Researcher: The target is Four helix bundle protein, from a Myxococcales bacterium, and the binder is a nanobody.
Target sequence: MSLRIQTTALEVISLLRPLMPRLRRFDSSLANQIARSASSVALNIGEGEHSSGGTRRQRYLSAAGSANETCSALKVALAWGYLQRQDCEVLFQRLDHILAVLWKLTRTA
Starting nanobody, numbered sequentially along the chain: QVQLQESGGGLVQPGGSLRLSCSASGSKKIPNMMGWYRQALGKQRELVANINPKGYTNYIDSVKGRFTISRDNAKNMVYLQMNSLKPEDTAVYFCNAKNAIGSNRSLIEQYWGQGTQVTVSS

Backbone model:
Amino acid sequence: MSLRIQTTALEVISLLRPLMPRLRRFDSSLANQIARSASSVALNIGEGEHSSGGTRRQRYLSAAGSANETCSALKVALAWGYLQRQDCEVLFQRLDHILAVLWKLTRTA
Amino acid sequence: QVQLQESGGGLVQPGGSLRLSCSASGSKKIPNMMGWYRQALGKQRELVANINPKGYTNYIDSVKGRFTISRDNAKNMVYLQMNSLKPEDTAVYFCNAKNAIGSNRSLIEQYWGQGTQVTVSS
């Protein structure tokens, strides 16, 4: 059940793909930041999956950091007008879900 | 400080055309983004079109093929040519300009014009 968030992270990348040409035309640095941080979410979840203890927790915390970075960068894109609100609604929903699950996986009892 | 002045609004019949103009003053550099937003009565302000200094444009779907945004960087002017106007295009149209604060493009300063009314009715 927690591994479903790696599938969700890949869905985020799929949703970003059609937006990337427009983002690159307006702001290639921001576009690259979004691409890197979104990929990092999936990669860190995958590494955490095959790790344990503190190493797993560190990987999941890194994934959460990358998901937050992706959200923040998308908000910057909205503020500039590179993207419209409707372009990002499903993206934010998926990222919020990933963050909620990662918080649950990384909280201390 | 950027001051924005719109002109070109008015009353037009369906199928007609209008050209909105916006002048930007009070800044030596070209704004990083300029565009047009609109607000219909009782609705939230929405993006219509924007354009960057290189001439790349973005439009909402409902105006694609009918509206054209353009700019004259030398004069700090932006234009919105509105063709095939429909009653649903009725709104106050606002010019908008955005600049980065310093070198950090995540910190944005934006400016609005006073708005110009566009009314499309038979």
């Amino acid at each position: 059940m927690s591994l479903r968030i790696q599938t969700t992270a890949l869905e985020v990348i799929s949703l970003l793909r059609p937006l990337m040409p427009r983002l690159r035309r307006f702001d290639s640095s921001l576009a690259n930041q979004i691409a890197r941080s979104a990929s990092s979410v999936a990669l860190n979840i995958g590494e955490g999956e095959h790790s344990s203890g503190g190493t797993r927790r560190q990987r999941y915390l890194s994934a959460a950091g990358s998901a937050n970075e992706t959200c923040s960068a998308l908000k910057v894109a909205l503020a500039w007008g590179y993207l419209q609100r409707q372009d990002c609604e499903v993206l934010f929903q998926r990222l919020d879900h990933i963050l909620a699950v990662l918080w649950k996986l990384t909280r201390t009892a | 400080q950027v001051q924005l002045q719109e002109s070109g609004g008015g009353l037009v019949q369906p199928g007609g055309s209008l050209r909105l103009s916006c002048s930007a003053s009070g800044s030596k550099k070209i704004p990083n983004m300029m565009g047009w937003y609109r607000q219909a009565l009782g609705k939230q302000r929405e993006l219509v079109a924007n354009i960057n200094p290189k001439g790349y444009t973005n439009y909402i779907d409902s105006v694609k093929g009918r509206f054209t945004i353009s700019r004259d960087n030398a004069k700090n002017m932006v234009y919105l040519q509105m063709n095939s106007l429909k009653p649903e295009d009725t709104a106050v149209y606002f010019c908008n300009a955005k600049n980065a604060i310093g070198s950090n493009r995540s910190l944005i300063e934006q400016y609005w014009g006073q708005g110009t009314q566009v009314t499309v009715s038979s």
All structures and binding outcomes here come from a structure prediction model; no assay has measured any of them. The first step pairs two swaps, N50P in CDR2 and I108A in CDR3. What happens?

Modeller: Predicted affinity falls sharply, and the starting design remains the incumbent. There, N50's side chain hydrogen-bonds to the backbone of the target's G81, while I108 packs against target residues A79 and W80. The new model has no reliable pose, so its contacts can't be read. Proline can't replace the amide's hydrogen bond and alanine offers less greasy surface; either loss may contribute, but the pair doesn't separate them.

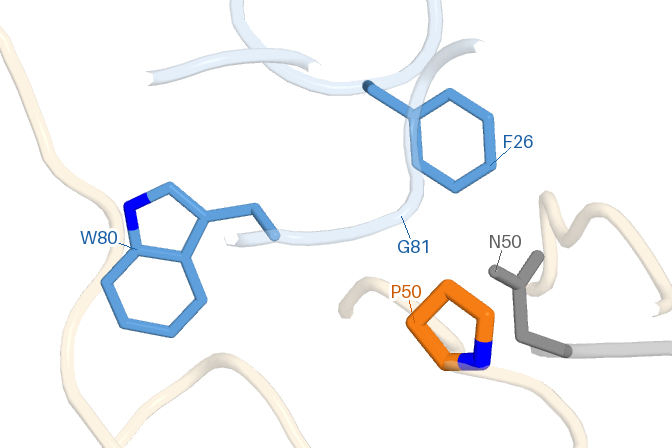
N50P near the target's F26, W80 and G81, with the old side chain in gray, the new one in orange and target residues in blue. Here and below, any dashes link polar atoms that lie close in one sampled model; the discussion ignores those that don't recur across predictions.

Researcher: Next come N52V and Y56Q, both in CDR2. N52 sits against the target's F26 and Y56 against its R25. How do they fare?

Modeller: The modelled interface deteriorates badly, so neither swap is kept. No dependable pose emerges. One possible reason is that glutamine gives up the aromatic ring that Y56 lays against R25, but N52V changes at the same time, and the blame can't be assigned.

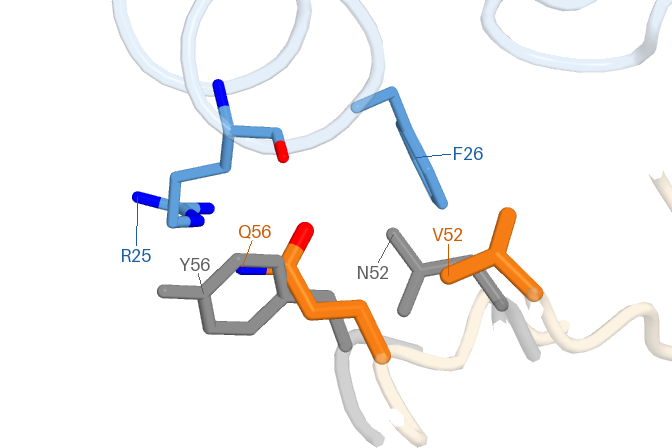
Y56Q and N52V beside the target's R25 and F26.

Researcher: Y59H and K98F are next. Y59, in CDR2, makes a hydrogen bond from its backbone to the target's Q84; K98, in CDR3, packs on A79 and W80.

Modeller: A large drop in predicted affinity follows, and the incumbent stands. The model can't place this variant with confidence. K98F removes a positive charge and adds an aromatic ring, yet the contacts don't show whether that or Y59H does the damage.

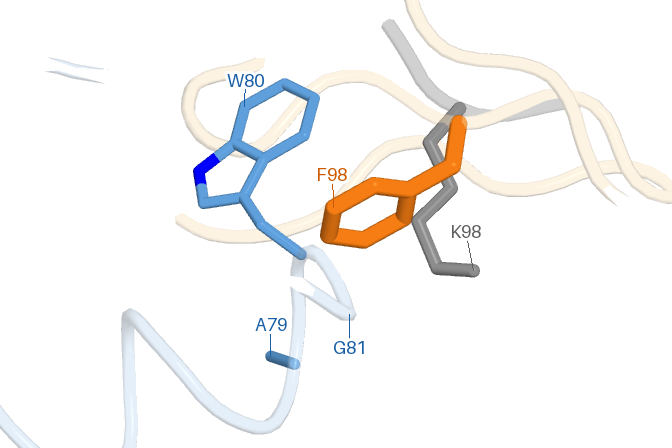
K98F laid onto the earlier design's pose, near the target's A79, W80 and G81.

Researcher: Now N32E in CDR1 goes with A100S in CDR3. Both original residues pack on the target's W80. Does the pair matter?

Modeller: Predicted affinity rises, and the design carrying E32 and S100 becomes the incumbent. Both new residues still pack on W80, so the listed contacts don't explain the gain. They do show that this patch beside the tryptophan accepts a charged residue and a small polar one. Which swap helps, or whether both do, is unresolved.

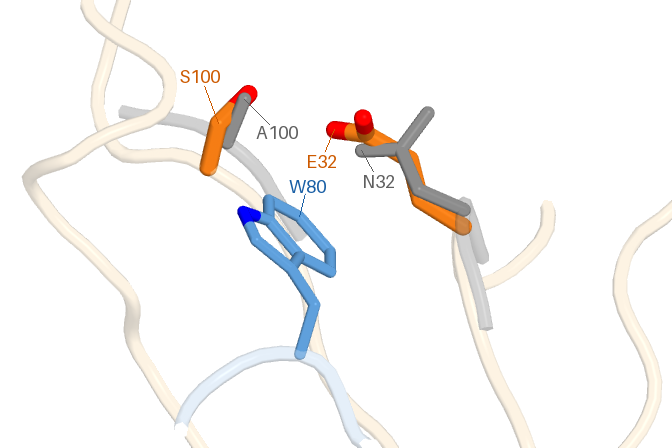
N32E and A100S around the target's W80.

Researcher: The following step has one swap, N58P in CDR2. What does N58 contribute before it goes?

Modeller: The outcome is a steep predicted loss, and N58 stays. In the incumbent its side chain hydrogen-bonds to the target's R22 and to the backbone of G81 and Y82, and it also packs on R22 and F26. P58 keeps the packing but none of those hydrogen bonds. Y59's backbone bond to Q84 disappears too, while the binder's framework residue L47 gains contacts with G81 and Q84. The likely reason is proline's lack of a polar side chain, which those new contacts don't offset.

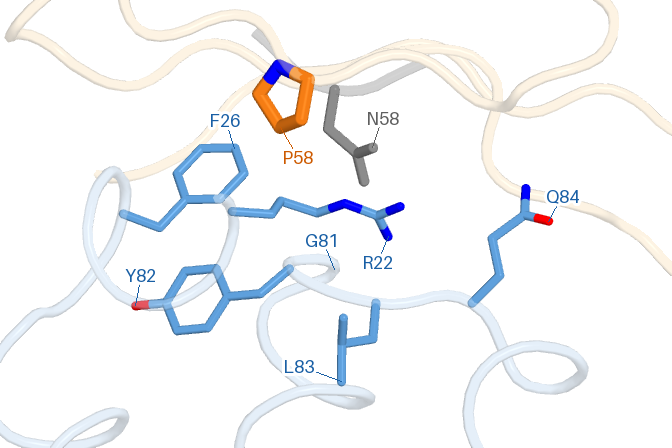
N58P among the target's R22, F26, G81, Y82, L83 and Q84.

Researcher: R105F comes next, alone, in CDR3. What is R105 doing?

Modeller: Predicted affinity collapses with this swap, so R105 is retained. The arginine forms a salt bridge with the target's D27, hydrogen-bonds to Y82, packs on W80 and makes a backbone hydrogen bond to W80. Phenylalanine could still offer a ring to the tryptophan, but it has no charge to pair with D27. That is the probable weakness, though the model's uncertain pose leaves it an inference.

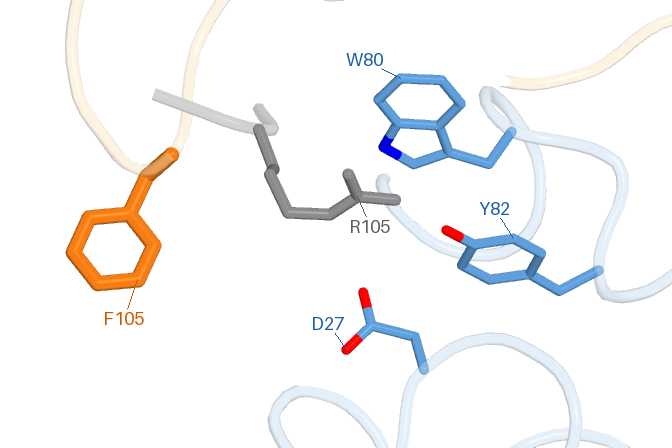
R105F near the target's D27, W80 and Y82.

Researcher: Then M33F in CDR1 and K98E in CDR3, together. M33 packs on the target's F26, W80 and Y82, and K98 on W80.

Modeller: The modelled interface worsens greatly, and both swaps are dropped. With no trustworthy pose, there are no new contacts to compare. M33F trades a flexible side chain for a rigid ring, while K98E reverses a charge. Either could be harmful, and this step can't tell them apart.

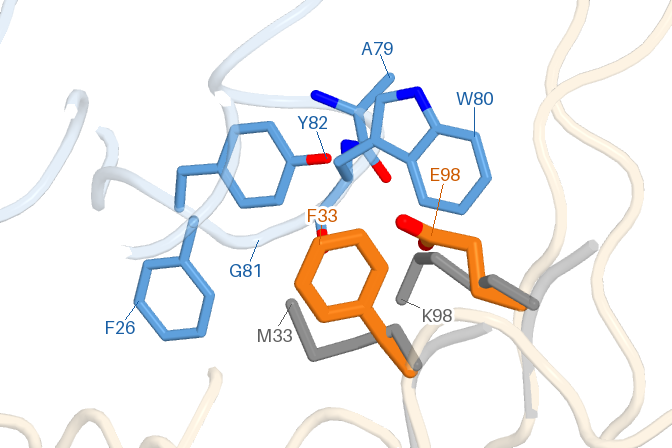
M33F and K98E laid onto the earlier design's pose, near the target's F26, A79, W80, G81 and Y82.

Researcher: E32W and R105M follow. Could tryptophan stack on W80 while methionine covers R105's place?

Modeller: Not according to the prediction, which shows a severe fall in affinity; E32 and R105 stay. Again the pose is unreliable. Methionine, like phenylalanine at the same position, can't form the salt bridge to the target's D27, which may account for part of the loss. The effect of E32W remains hidden behind it.

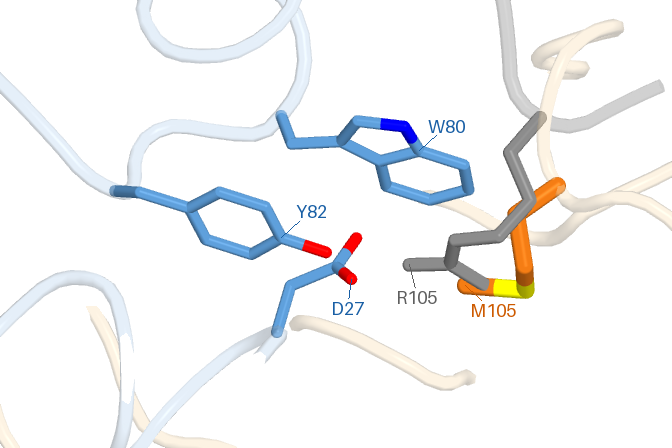
R105M near the target's D27, W80 and Y82.

Researcher: The next step returns to two earlier positions with N50L and I108G.

Modeller: This pair also brings a drastic predicted decline, leaving the incumbent unchanged. Leucine is close to asparagine in size but can't make its side-chain hydrogen bond to the backbone of the target's G81. Glycine, meanwhile, removes the whole side chain that packs on A79 and W80. Both are plausible causes, but the model offers no firm pose to test them against.

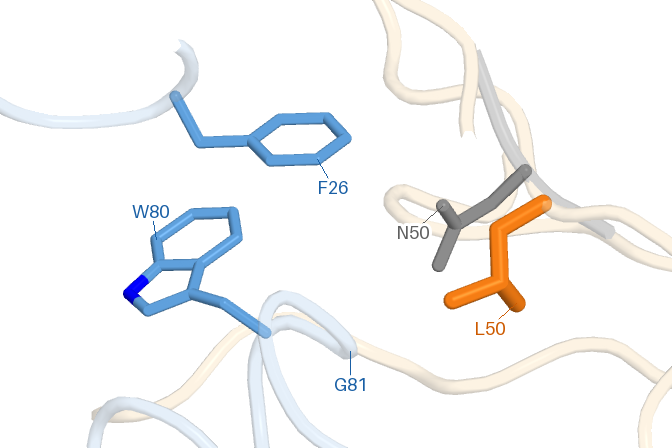
N50L near the target's F26, W80 and G81.

Researcher: N52M now appears alone. Asparagine packs on the target's F26, so does a larger, greasier side chain do better there?

Modeller: Predicted affinity falls, though not as drastically as in the step before, and N52 remains. M52 still packs on F26, so the contact list doesn't account for the loss. The lesson is narrow: keeping contact with a hydrophobic residue doesn't guarantee that a more hydrophobic partner is an improvement.

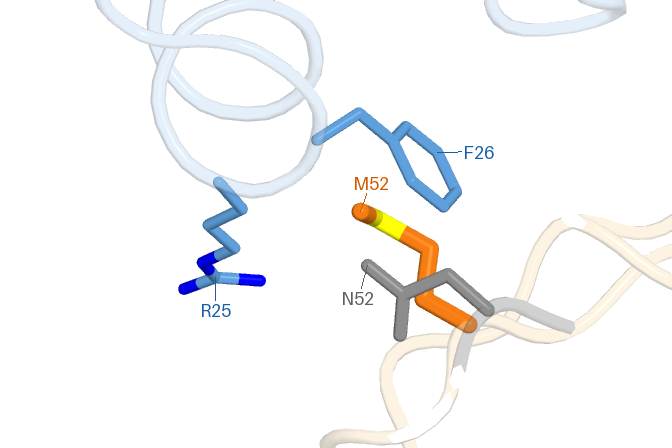
N52M near the target's R25 and F26.

Researcher: S100R is the next swap. It puts another positive charge in CDR3, within reach of W80 and perhaps D27.

Modeller: The modelled interface deteriorates plainly, and S100 stays. R100 does form a salt bridge with the target's D27 and still packs on W80. But R105 loses its own salt bridge to D27 and its backbone hydrogen bond to W80, and M33 loses its packing on W80. The binder's K64 also ends up near the target's R22, a like-charged neighbor. The new arginine seems to displace a good contact instead of adding one.

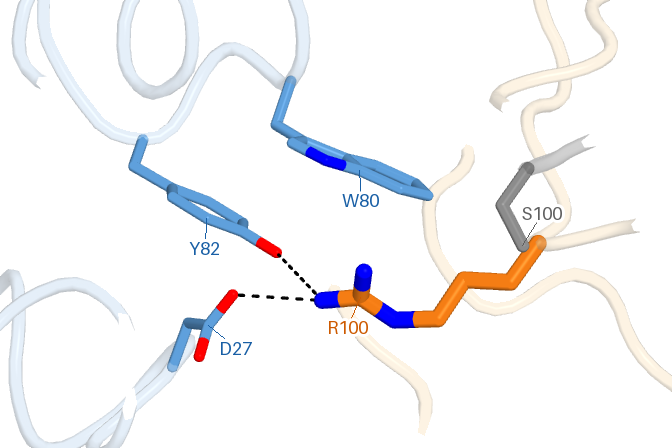
S100R near the target's D27, W80 and Y82.

Researcher: N50R and I108Y arrive together. This time, both incoming side chains are large.

Modeller: Predicted affinity plunges, and neither is carried forward. Arginine can hydrogen-bond, unlike proline or leucine, so bonding ability alone may not be enough at position 50; its size and charge may be a poor fit. Tyrosine is likewise much bulkier than isoleucine. The pose isn't reliable, and the two effects can't be separated.

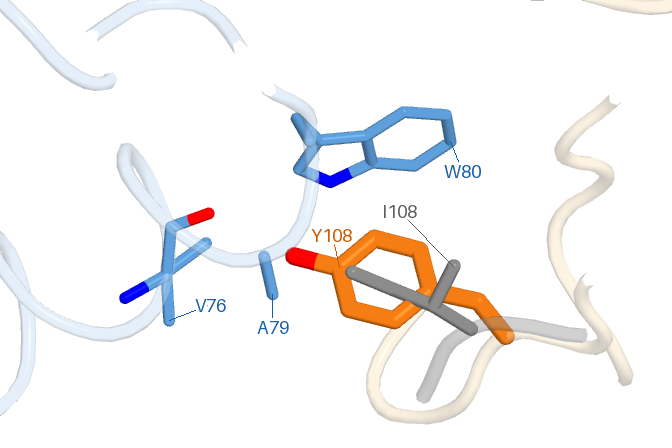
I108Y laid onto the earlier design's pose, near the target's V76, A79 and W80.

Researcher: Y56A in CDR2 goes with I108V in CDR3. Y56 packs on the target's R25 and F26, and both swaps make the side chain smaller.

Modeller: The modelled interface improves, and A56 and V108 join the incumbent. A56 still packs on R25 and F26, and V108 on A79 and W80. Elsewhere, L47 gains packing on Q84, but M33 no longer packs on W80, N58 loses its hydrogen bond to the backbone of G81, and Y59 loses its backbone bond to Q84. So the contact count doesn't explain the gain, nor is it clear which swap supplies it. Valine does keep the branched, greasy character of isoleucine.

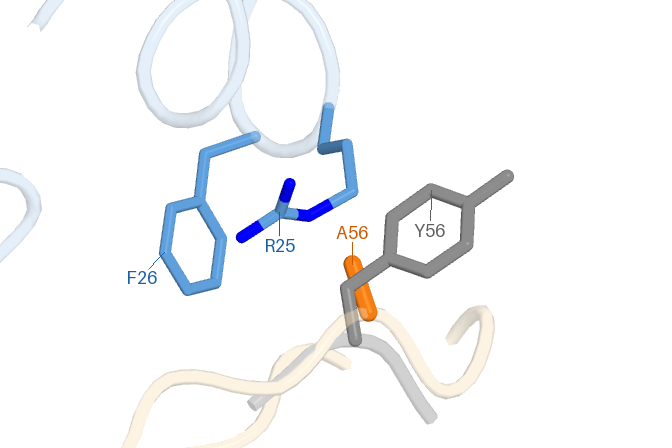
Y56A near the target's R25 and F26.

Researcher: What about E32S with K98G? Both original residues pack on the target's W80, and K98 also on A79.

Modeller: A very large predicted loss rules the pair out. Glycine has no side chain with which to replace lysine's packing, a reasonable suspect. Still, E32S removes a negative charge at the same step, and no confident placement is available to divide the blame.

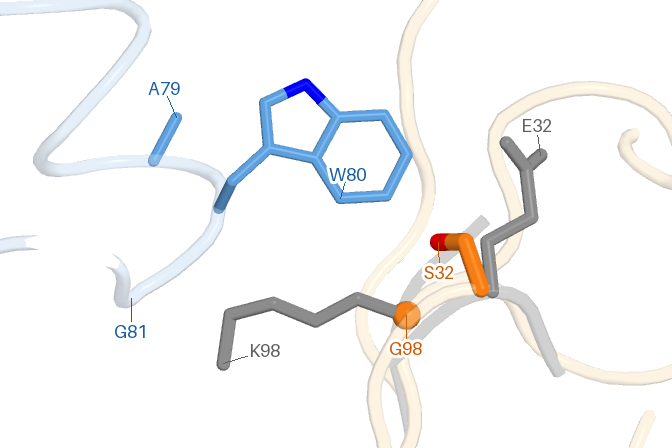
K98G and E32S laid onto the earlier design's pose, near the target's A79, W80 and G81.

Researcher: P53S is next, in CDR2. Does P53 touch the target at all?

Modeller: Predicted affinity rises with this swap, and S53 enters the incumbent. Neither proline nor serine has a steady contact with the target. The only listed change is that K98 stops packing on A79, which doesn't explain a gain. Any benefit may be indirect, but the contacts don't reveal how.

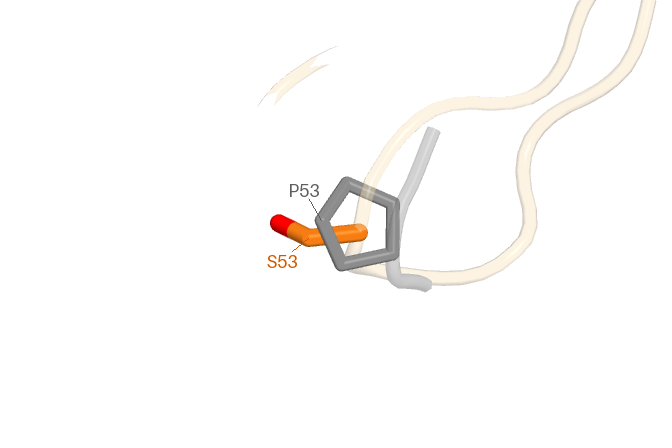
P53S in CDR2, with no target residue close enough to be drawn.

Researcher: T57A follows, also in CDR2. T57 makes only slight contact with the target's R25 and F26.

Modeller: Predicted affinity holds about level, so T57 stays. Alanine makes the same slight contacts. Losing threonine's hydroxyl seems to matter little at this edge of the interface.

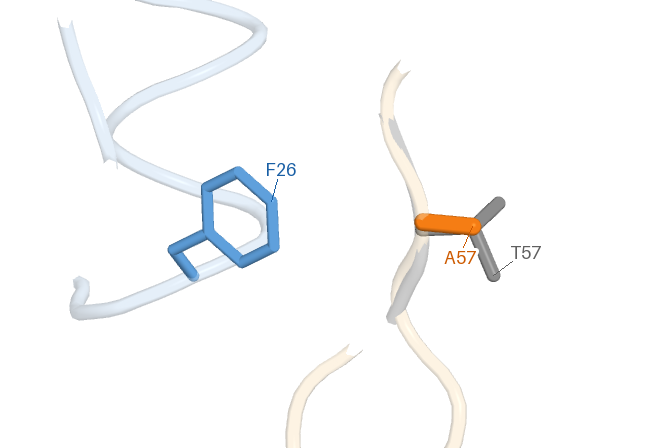
T57A near the target's F26.

Researcher: And A56G? It removes the last of the side chain at position 56.

Modeller: The modelled interface gets worse, and A56 is kept. Glycine leaves only a marginal contact with the target's R25 and F26, where alanine packs. K98 regains its packing on A79, but that doesn't rescue the design. Alanine's small methyl group appears to be worth having.

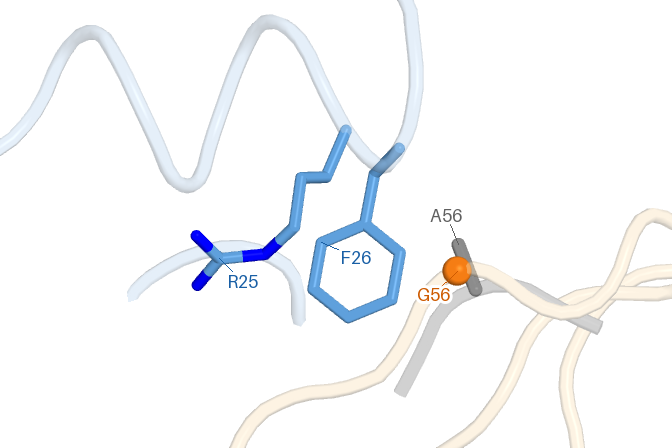
A56G near the target's R25 and F26.

Researcher: Which design is the best overall, then?

Modeller: It is the incumbent after P53S, which carries N32E, P53S, Y56A, A100S and I108V. Its predicted affinity is far above the starting design's, and its modelled interface is confident.
Best design: QVQLQESGGGLVQPGGSLRLSCSASGSKKIPEMMGWYRQALGKQRELVANINSKGATNYIDSVKGRFTISRDNAKNMVYLQMNSLKPEDTAVYFCNAKNSIGSNRSLVEQYWGQGTQVTVSS

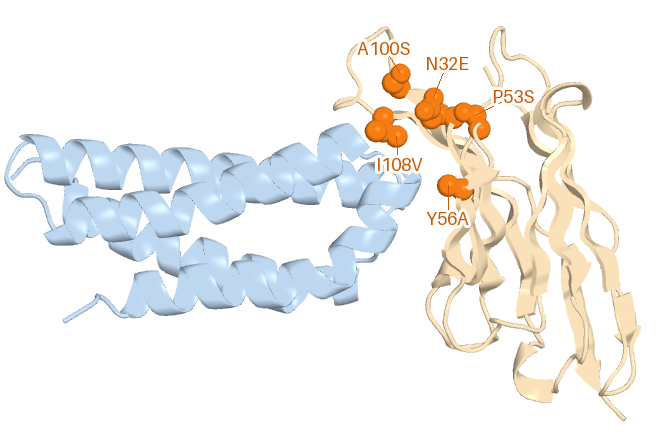
The whole final complex, with the target in pale blue, the binder in pale orange and the side chains that differ from the start as orange spheres.

Researcher: What does this target want from a binder?

Modeller: The predictions favor a positive charge for D27, side chains that pack around W80 and F26, and polar groups near G81. R105 is the clearest anchor: phenylalanine fails there alone, and methionine fails alongside E32W. A second arginine at position 100 disturbs it, so a small residue such as serine looks safer there.

In CDR2, keep N58, since proline alone is very costly. Asparagine is also the best choice seen at 50 and 52. Proline, leucine and arginine all fail at 50, though always with a change at 108; at 52, methionine alone is worse. Position 56 favors alanine over glycine, while its advantage over tyrosine is seen only together with I108V.

At 108, a mid-sized branched aliphatic is the best bet: valine sits in the best design, while alanine, glycine and tyrosine appear only in failing pairs. Keep M33, Y59 and K98 too, with less certainty, because their replacements were never tried alone. Glutamate at 32 is favored, but its own share is unproven. Serine at 53 helps for reasons the contacts don't show, and T57 tolerates alanine.

Above all, avoid giving up R105's charge or N58's polar side chain, and don't assume that a bulkier or greasier residue, or one more salt bridge, makes a better binder.